Biochemist: How does a binder grip a surface where greasy strand residues lie among acidic side chains that are costly to take out of water? That is the problem posed by this bacterial MJ1316 RNA cyclic group end recognition domain-containing protein. Our binder is a nanobody, and each chain is numbered sequentially.

The target is: MIPIHELLNRIRWDKTYGDAEFVIGYYDRLEDRVLRVSFRELFFPEENHFSFQLVDANGELHDIPYHRVREVFRNGKLIWHREQSC

The starting nanobody is: QVQLVESGGGLVQPGGSLRLSCAASGFIFSDSPFTWVRQAPGKGPEWIATILAGGRTRYDDSTKGRFTISRDNAKNTLYLQMTSLKPEDTALYYCAKLRPIPGSPSLMVVEYRGPGTQVTVSS

The two are predicted to dock like this:
């Protein structure tokens, strides 16, 4: 499996490959489970190459490091995964 | 059909002001939290501010004190008031409607975003 940051960069910058529906499953410590979110629902800040962002209930940014990503789906098909216990 | 349409962008000199508008339709505006995001060419998106359904606001530190997010529920319109504009504020500015992740009361993601309005700060 390629490193997750290489996959996410490919999705972000390769217009042919990225023209699909991607879903990211990441482990969320507050919910203590894997949450699935669409790639286009996330923020990928320029200055932070190893995390993505979403918004918490108080309206503040919540950074999710790439090492918490567990699975990636492309058009509903699992294309990348790793075990939680790492 | 959900629509978010931004307006109010343009060319402005350094130190100038602009007010961006985001007209919304196709959903209950008053129940929805929103965010403003900007993206300069060749860069990733940069979050600016969030406004919750109850009117509570949060700002990124880089624009805090210069930019103000507000909403008018009667007009289904979100605003971003920008002052003391600098060349580094040049970007495409878009609004986004947030939604909670199903089963997660603490987290929200972008549900819909508009096409954006260009702001260019240059002499």
């Amino acid at each position: 499996m390629i490193p997750i940051h290489e996959l996410l960069n490919r999705i972000r910058w390769d217009k042919t490959y990225g023209d699909a529906e991607f879903v990211i499953g990441y482990y969320d410590r507050l919910e203590d489970r894997v949450l699935r979110v669409s790639f286009r629902e996330l923020f990928f800040p320029e200055e932070n190459h190893f995390s993505f962002q979403l918004v918490d209930a108080n309206g503040e940014l919540h950074d999710i490091p790439y090492h918490r990503v567990r699975e990636v789906f492309r058009n509903g098909k699992l294309i990348w995964h790793r075990e939680q216990s790492c | 059909q959900v629509q978010l349409v931004e307006s109010g962008g343009g060319l402005v000199q350094p130190g100038g002001s602009l007010r961006l508008s985001c007209a919304a339709s196709g959903f209950i505006f008053s129940d929805s939290p929103f965010t403003w995001v900007r993206q300069a060419p060749g860069k990733g998106p940069e979050w600016i501010a969030t406004i919750l359904a109850g009117g509570r606001t949060r700002y990124d530190d880089s624009t805090k004190g210069r930019f103000t997010i507000s909403r008018d529920n009667a007009k289904n319109t979100l605003y971003l008031q920008m002052t003391s504009l600098k060349p580094e504020d040049t970007a495409l500015y878009y609004c986004a409607k947030l939604r909670p992740i199903p089963g997660s009361p603490s987290l929200m993601v972008v549900e819909y975003r508009g096409p954006g309005t260009q702001v260019t700060v240059s002499s």

Structural biologist: The structures and the shifts in binding all come from computational prediction, not measurement.

Biochemist: The first trial is I101W, in the binder's CDR3. Should we consider it a downgrade?

Structural biologist: Yes, a predicted downgrade. I101 rests against target V37, while the tryptophan variant cannot be placed reliably. The indole may be too bulky for this spot.

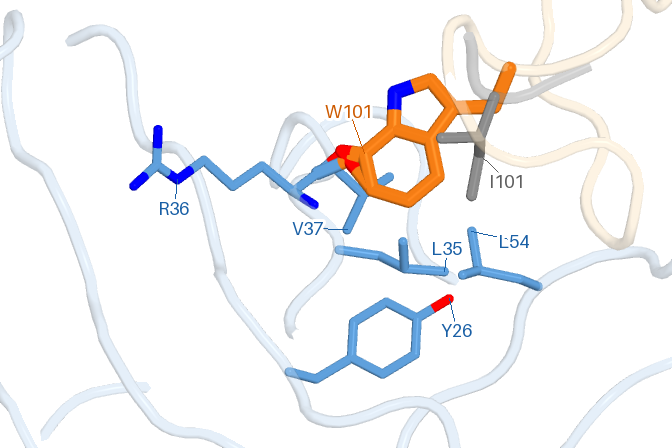
I101W, with the old side chain gray, the new one orange, and target residues including L35, V37 and L54 blue. Throughout, dashed lines are the polar contacts of just the one model drawn; only those that persist from model to model count as bonds in the text.

Biochemist: Does T50E, in CDR2, enhance binding?

Structural biologist: No, it reduces predicted binding. T50 lies against target G59 and hydrogen-bonds to its backbone. The glutamate's contacts are uncertain, but a longer, charged side chain probably suits that close approach poorly.

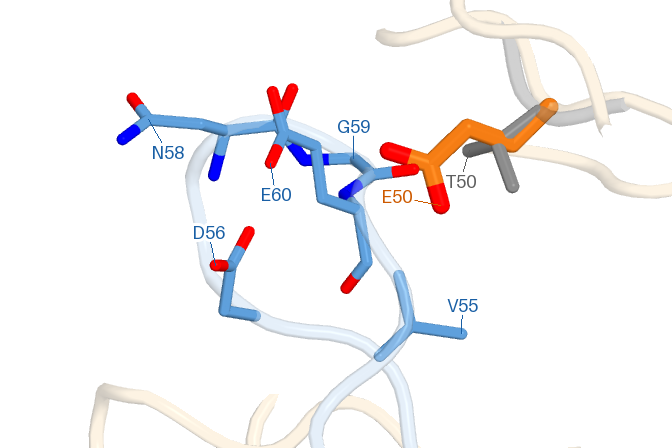
T50E laid onto the earlier design's pose, near target D56, G59 and E60.

Biochemist: If we introduce S106Y, L107V and V110G in CDR3, should the binder improve?

Structural biologist: No, expect a decline. S106 hydrogen-bonds to target E31 and A57, L107 meets target L54, D56 and H62, and V110 meets target E41 and F43. The variant has no dependable placement. Trimming two hydrophobic side chains could cost contact, but no single change can be blamed.

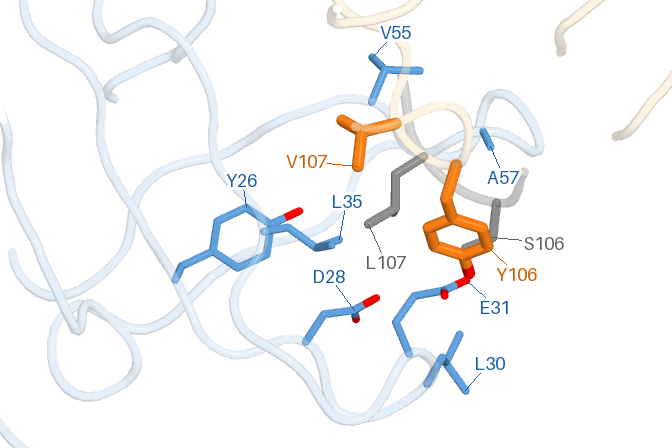
L107V and S106Y, near target D28, E31 and A57.

Biochemist: Is the interaction likely to be reinforced by R58D in CDR2 with L98R and M108V in CDR3?

Structural biologist: No, it is predicted to be undermined. R58 forms a salt bridge with target E60, while L98 and M108 both touch target V55. The new geometry is unclear, though aspartate could repel E60, and arginine brings charge to a nonpolar contact.

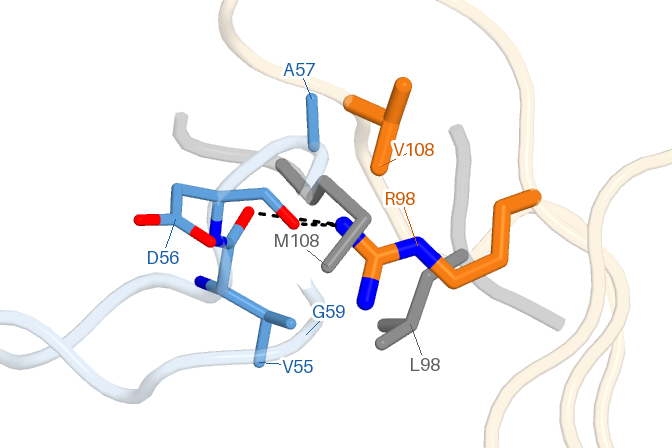
M108V and L98R, near target V55, D56 and A57.

Biochemist: Is L52H in CDR2, with P105I and M108V in CDR3, a downgrade from the running best?

Structural biologist: Yes, a computed downgrade. L52 leans on target N58, P105 grazes target E31 and A57, and M108 pairs backbones with target V55. Without a trustworthy arrangement for the variant, the contacts don't identify the cause.

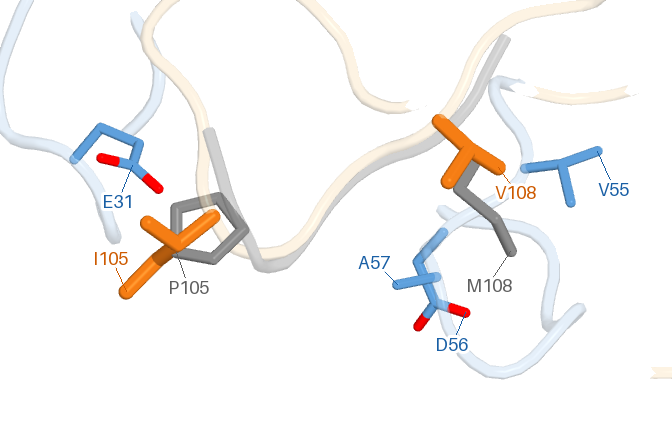
M108V and P105I, near target E31, V55 and A57.

Biochemist: Does combining L52W, S104D and L107V enhance binding?

Structural biologist: No, modelled binding falls. S104, in CDR3, hydrogen-bonds to target E31, so aspartate might put two negative charges together. The leucines' contacts with target N58, L54, D56 and H62 are also at stake, and what replaces them is unresolved.

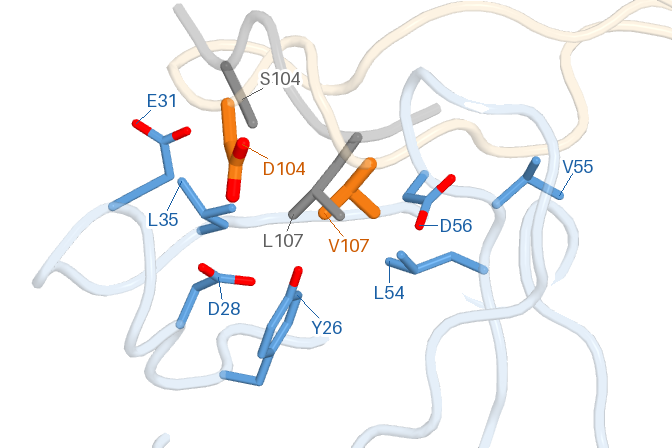
L107V and S104D laid onto the earlier design's pose, near target E31, L54 and D56.

Biochemist: Should we expect improvement from V109L, in CDR3?

Structural biologist: No, expect a decline. V109 sits against target V37 and E41, and the leucine variant finds no clear fit. Both side chains are hydrophobic, so I suspect that size or branching matters.

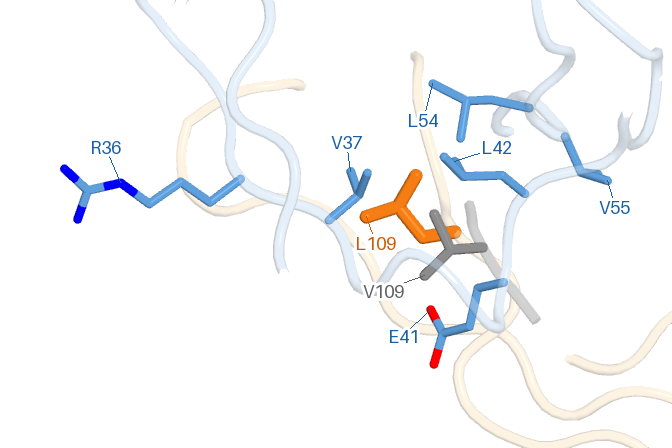
V109L, near target V37, E41 and L54.

Biochemist: Are T35Y in CDR1, T50D and L98T together likely to reinforce the interaction?

Structural biologist: No, they are predicted to undermine it. T35 only brushes target F43, whereas T50 bonds to target G59 and L98 covers target V55. The new contacts are unknown. An acid at binder position 50 again accompanies a loss, though here it isn't isolated.

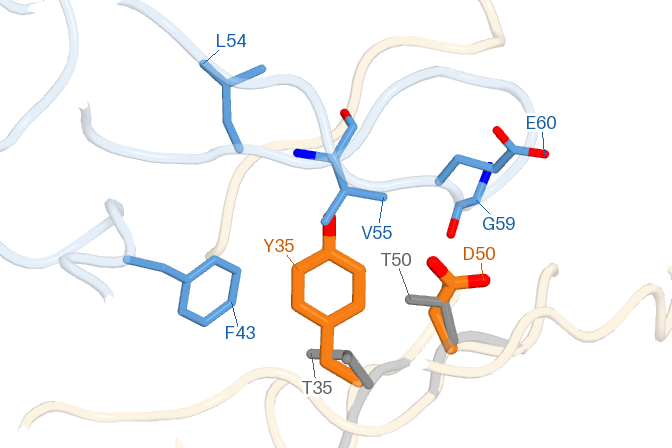
T50D and T35Y laid onto the earlier design's pose, near target F43, G59 and E60.

Biochemist: Should V109Y count as a downgrade?

Structural biologist: Yes, the prediction is a downgrade. Valine's contacts with target V37 and E41 give way to an uncertain arrangement. Together with the leucine result, this suggests limited room.

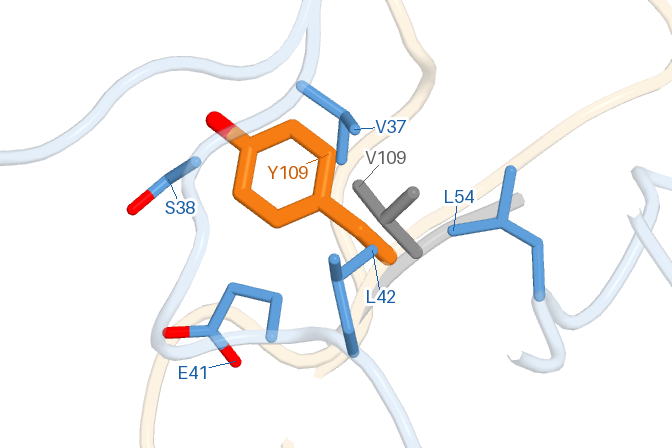
V109Y, near target V37, S38 and E41.

Biochemist: Does P105S enhance binding?

Structural biologist: Yes, it enhances predicted binding and joins the running best. Proline only skims target E31 and A57, but serine hydrogen-bonds to E31 through its own backbone. Proline lacks an amide hydrogen, so replacing it plausibly supplies a missing donor. Elsewhere, binder I101 gains contact with target L54, and framework K43 leaves target E46.

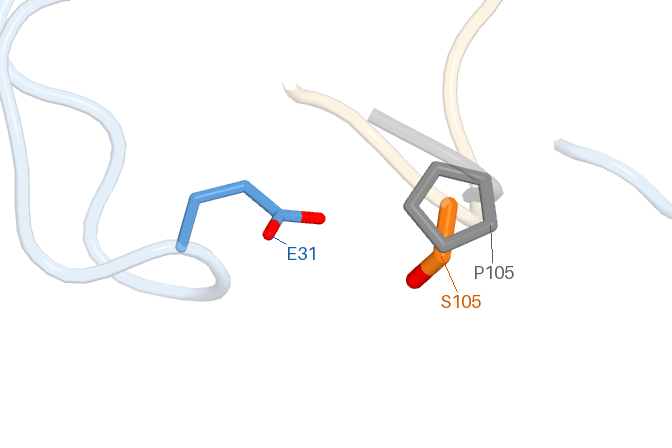
P105S, beside target E31.

Biochemist: If we introduce V109Y with S105 in place, should the binder improve?

Structural biologist: No, expect a decline again. Valine touches target V37 and E41, while tyrosine still has no convincing placement. The serine apparently does not make room for the ring.

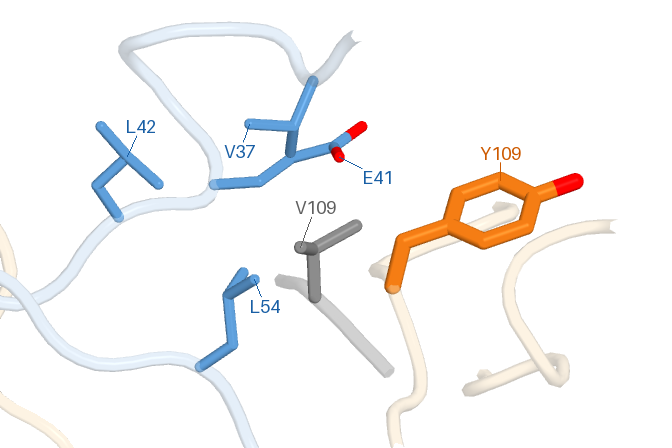
V109Y, near target V37, E41 and L42.

Biochemist: Is the interaction likely to be reinforced by L98F, R99K and G103A, all in CDR3?

Structural biologist: No, it is predicted to be severely undermined. L98 touches target V55, R99 makes a salt bridge with target E41, and G103's backbone bonds to target R33. The variant's contacts are undetermined. Phenylalanine adds bulk, lysine shortens the charge's reach, and alanine restricts the backbone; any of these could contribute.

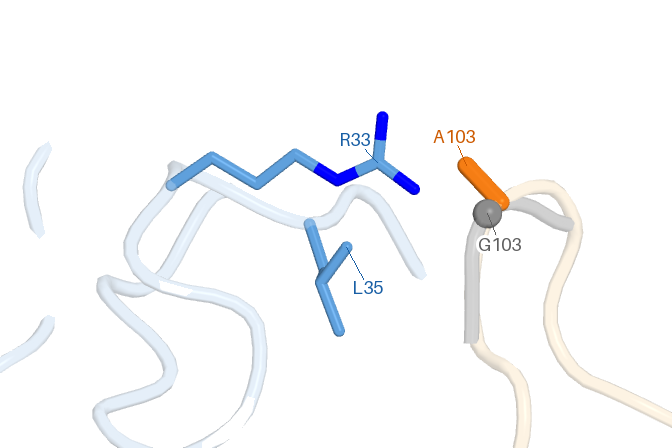
G103A, near target R33 and L35.

Biochemist: Is G54D in CDR2, with P102E and L107Y in CDR3, a downgrade?

Structural biologist: No, a predicted upgrade, and all three are carried forward. Going in, L107 touches target D56 and H62. Tyrosine keeps both, reaches target D28, L54 and I64, and hydrogen-bonds to H62. A ring with a polar tip seems suited to this mixed patch.

Binder position 54 has no lasting contact before or after. P102 grazes target L35, and E102 grazes it and target R33. Binder W47 and R58 gain contacts, while V109, V110 and R113 lose some. Tyrosine looks influential, but this trial can't separate the changes.

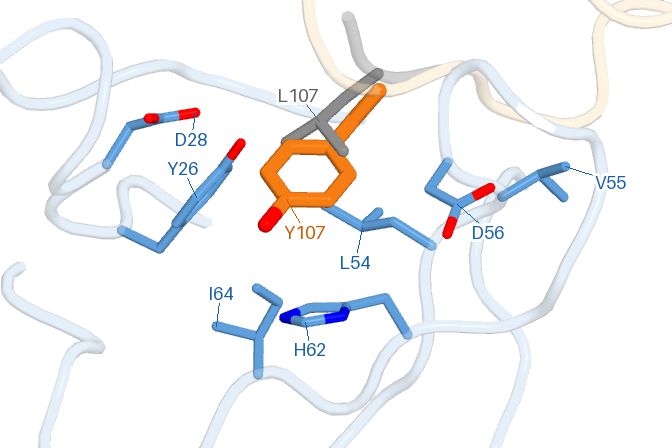
L107Y, near target D28, L54, H62 and I64.

Biochemist: Do L52I, I101T and Y107R together enhance binding?

Structural biologist: No, they sharply reduce computed binding. R107 forms a salt bridge with target D28 and touches target L30, but gives up target L54, D56, H62 and I64. T101 only skims target R36 and V37, where isoleucine nestles against target L35, V37 and L54. I52 loosens the contact with target N58. The new salt bridge apparently cannot repay so much lost packing.

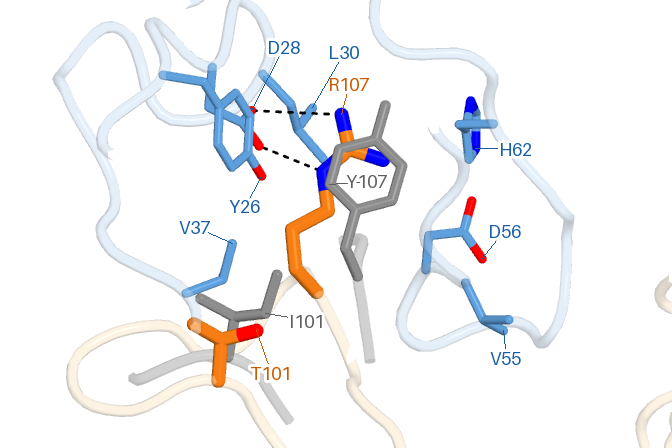
Y107R and I101T, near target D28, L30, V37 and H62.

Biochemist: If we introduce M108R, V109I and V110Y, should we expect improvement?

Structural biologist: No, expect a large decline. R108 keeps the backbone bond to target V55, but its packing shifts from V55 to target A57. I109 retains target E41 and adds target V37, while Y110 stays on target F43 and pairs backbones with E41. Losing methionine's cover of V55 may outweigh these gains, though the changes are confounded.

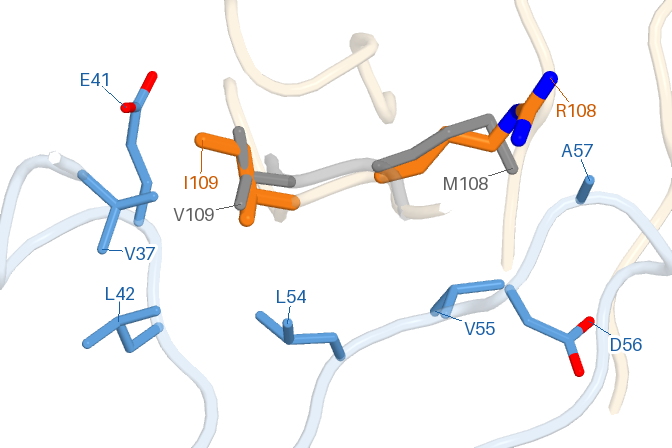
M108R and V109I, near target V37, E41, V55 and A57.

Biochemist: Is Y107I likely to reinforce the interaction?

Structural biologist: No, it is expected to weaken it greatly. Isoleucine still touches target L54, D56 and H62, but loses target D28 and I64 and the hydrogen bond to H62. Binder I101 also parts from target L35 and L54. This change isolates the tyrosine, whose reach and hydrogen bonding probably both matter.

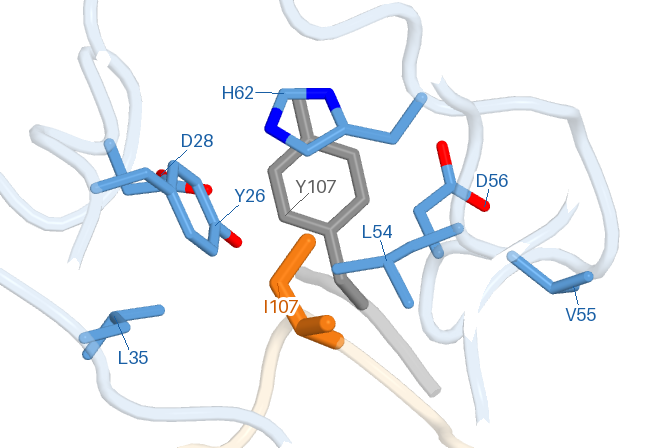
Y107I, near target D28, L54, D56 and H62.

Biochemist: Should I101V be considered a downgrade?

Structural biologist: No, a modelled upgrade, so it enters the running best. Valine keeps target L35 and V37 and drops target L54, so the contacts don't explain the gain. Perhaps a smaller hydrophobic side chain fits more easily.

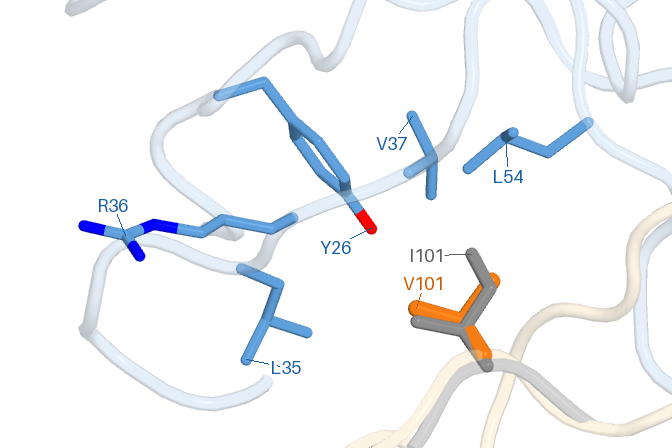
I101V, near target L35, V37 and L54.

Biochemist: Does S105G enhance binding?

Structural biologist: No, predicted binding falls steeply. In the running best, S105 bonds to target E31 through both backbone and side chain, and glycine keeps only the backbone bond. Binder Y107 loses target I64 and binder W47 loses target E60, although binder V109 gains target L54. The missing hydroxyl and a floppier loop are plausible causes.

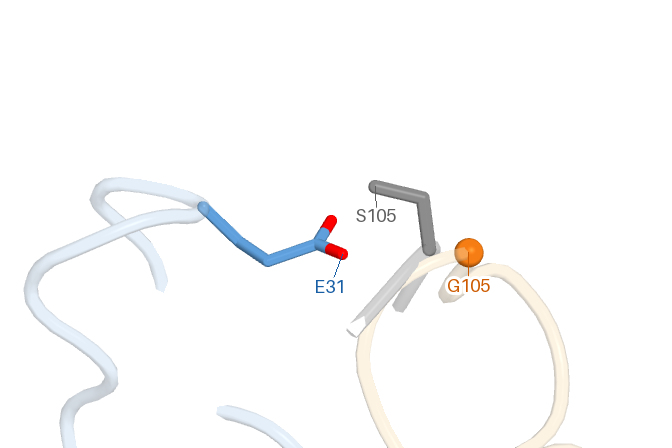
S105G, beside target E31.

Biochemist: Which design comes out best overall?

Structural biologist: The one carrying G54D, I101V, P102E, P105S and L107Y. It is predicted to bind far better than the start, and its interface is modelled with confidence.

Its sequence is: QVQLVESGGGLVQPGGSLRLSCAASGFIFSDSPFTWVRQAPGKGPEWIATILADGRTRYDDSTKGRFTISRDNAKNTLYLQMTSLKPEDTALYYCAKLRPVEGSSSYMVVEYRGPGTQVTVSS

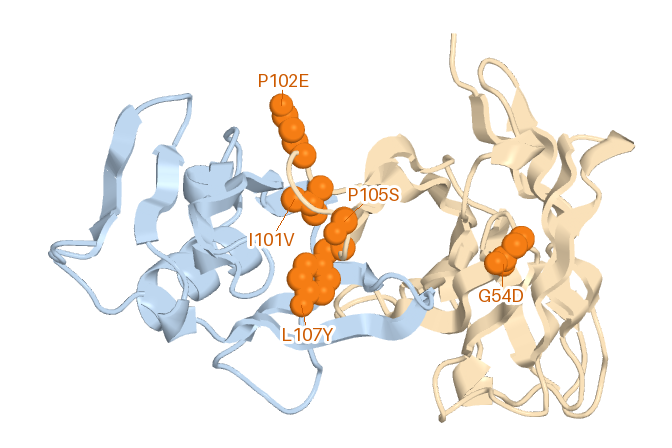
The whole final complex, with the target pale blue, the binder pale orange, and side chains that differ from the start as orange spheres.

Biochemist: So what does this target want from a binder?

Structural biologist: The predictions favor a CDR3 that combines hydrophobic fit with well-placed hydrogen bonds. The clearest preferences are tyrosine at 107 for the patch around target H62, serine at 105 for target E31, and compact valines at 101 and 109 beside target V37.

Other contacts persist, though their individual worth is untested. Binder L98 and M108 cover target V55, R58 and R99 offer positive charges to target E60 and E41, and V110 joins framework V37 and W47 on target F43. Binder S106, M108 and V110 pair backbones with the target. The acids at binder positions 54 and 102 have no demonstrated benefit of their own.

The predictions argue against extra bulk at binder positions 101 and 109, an acid in place of the small, polar T50, and stripping the ring from Y107 or the side chain from S105.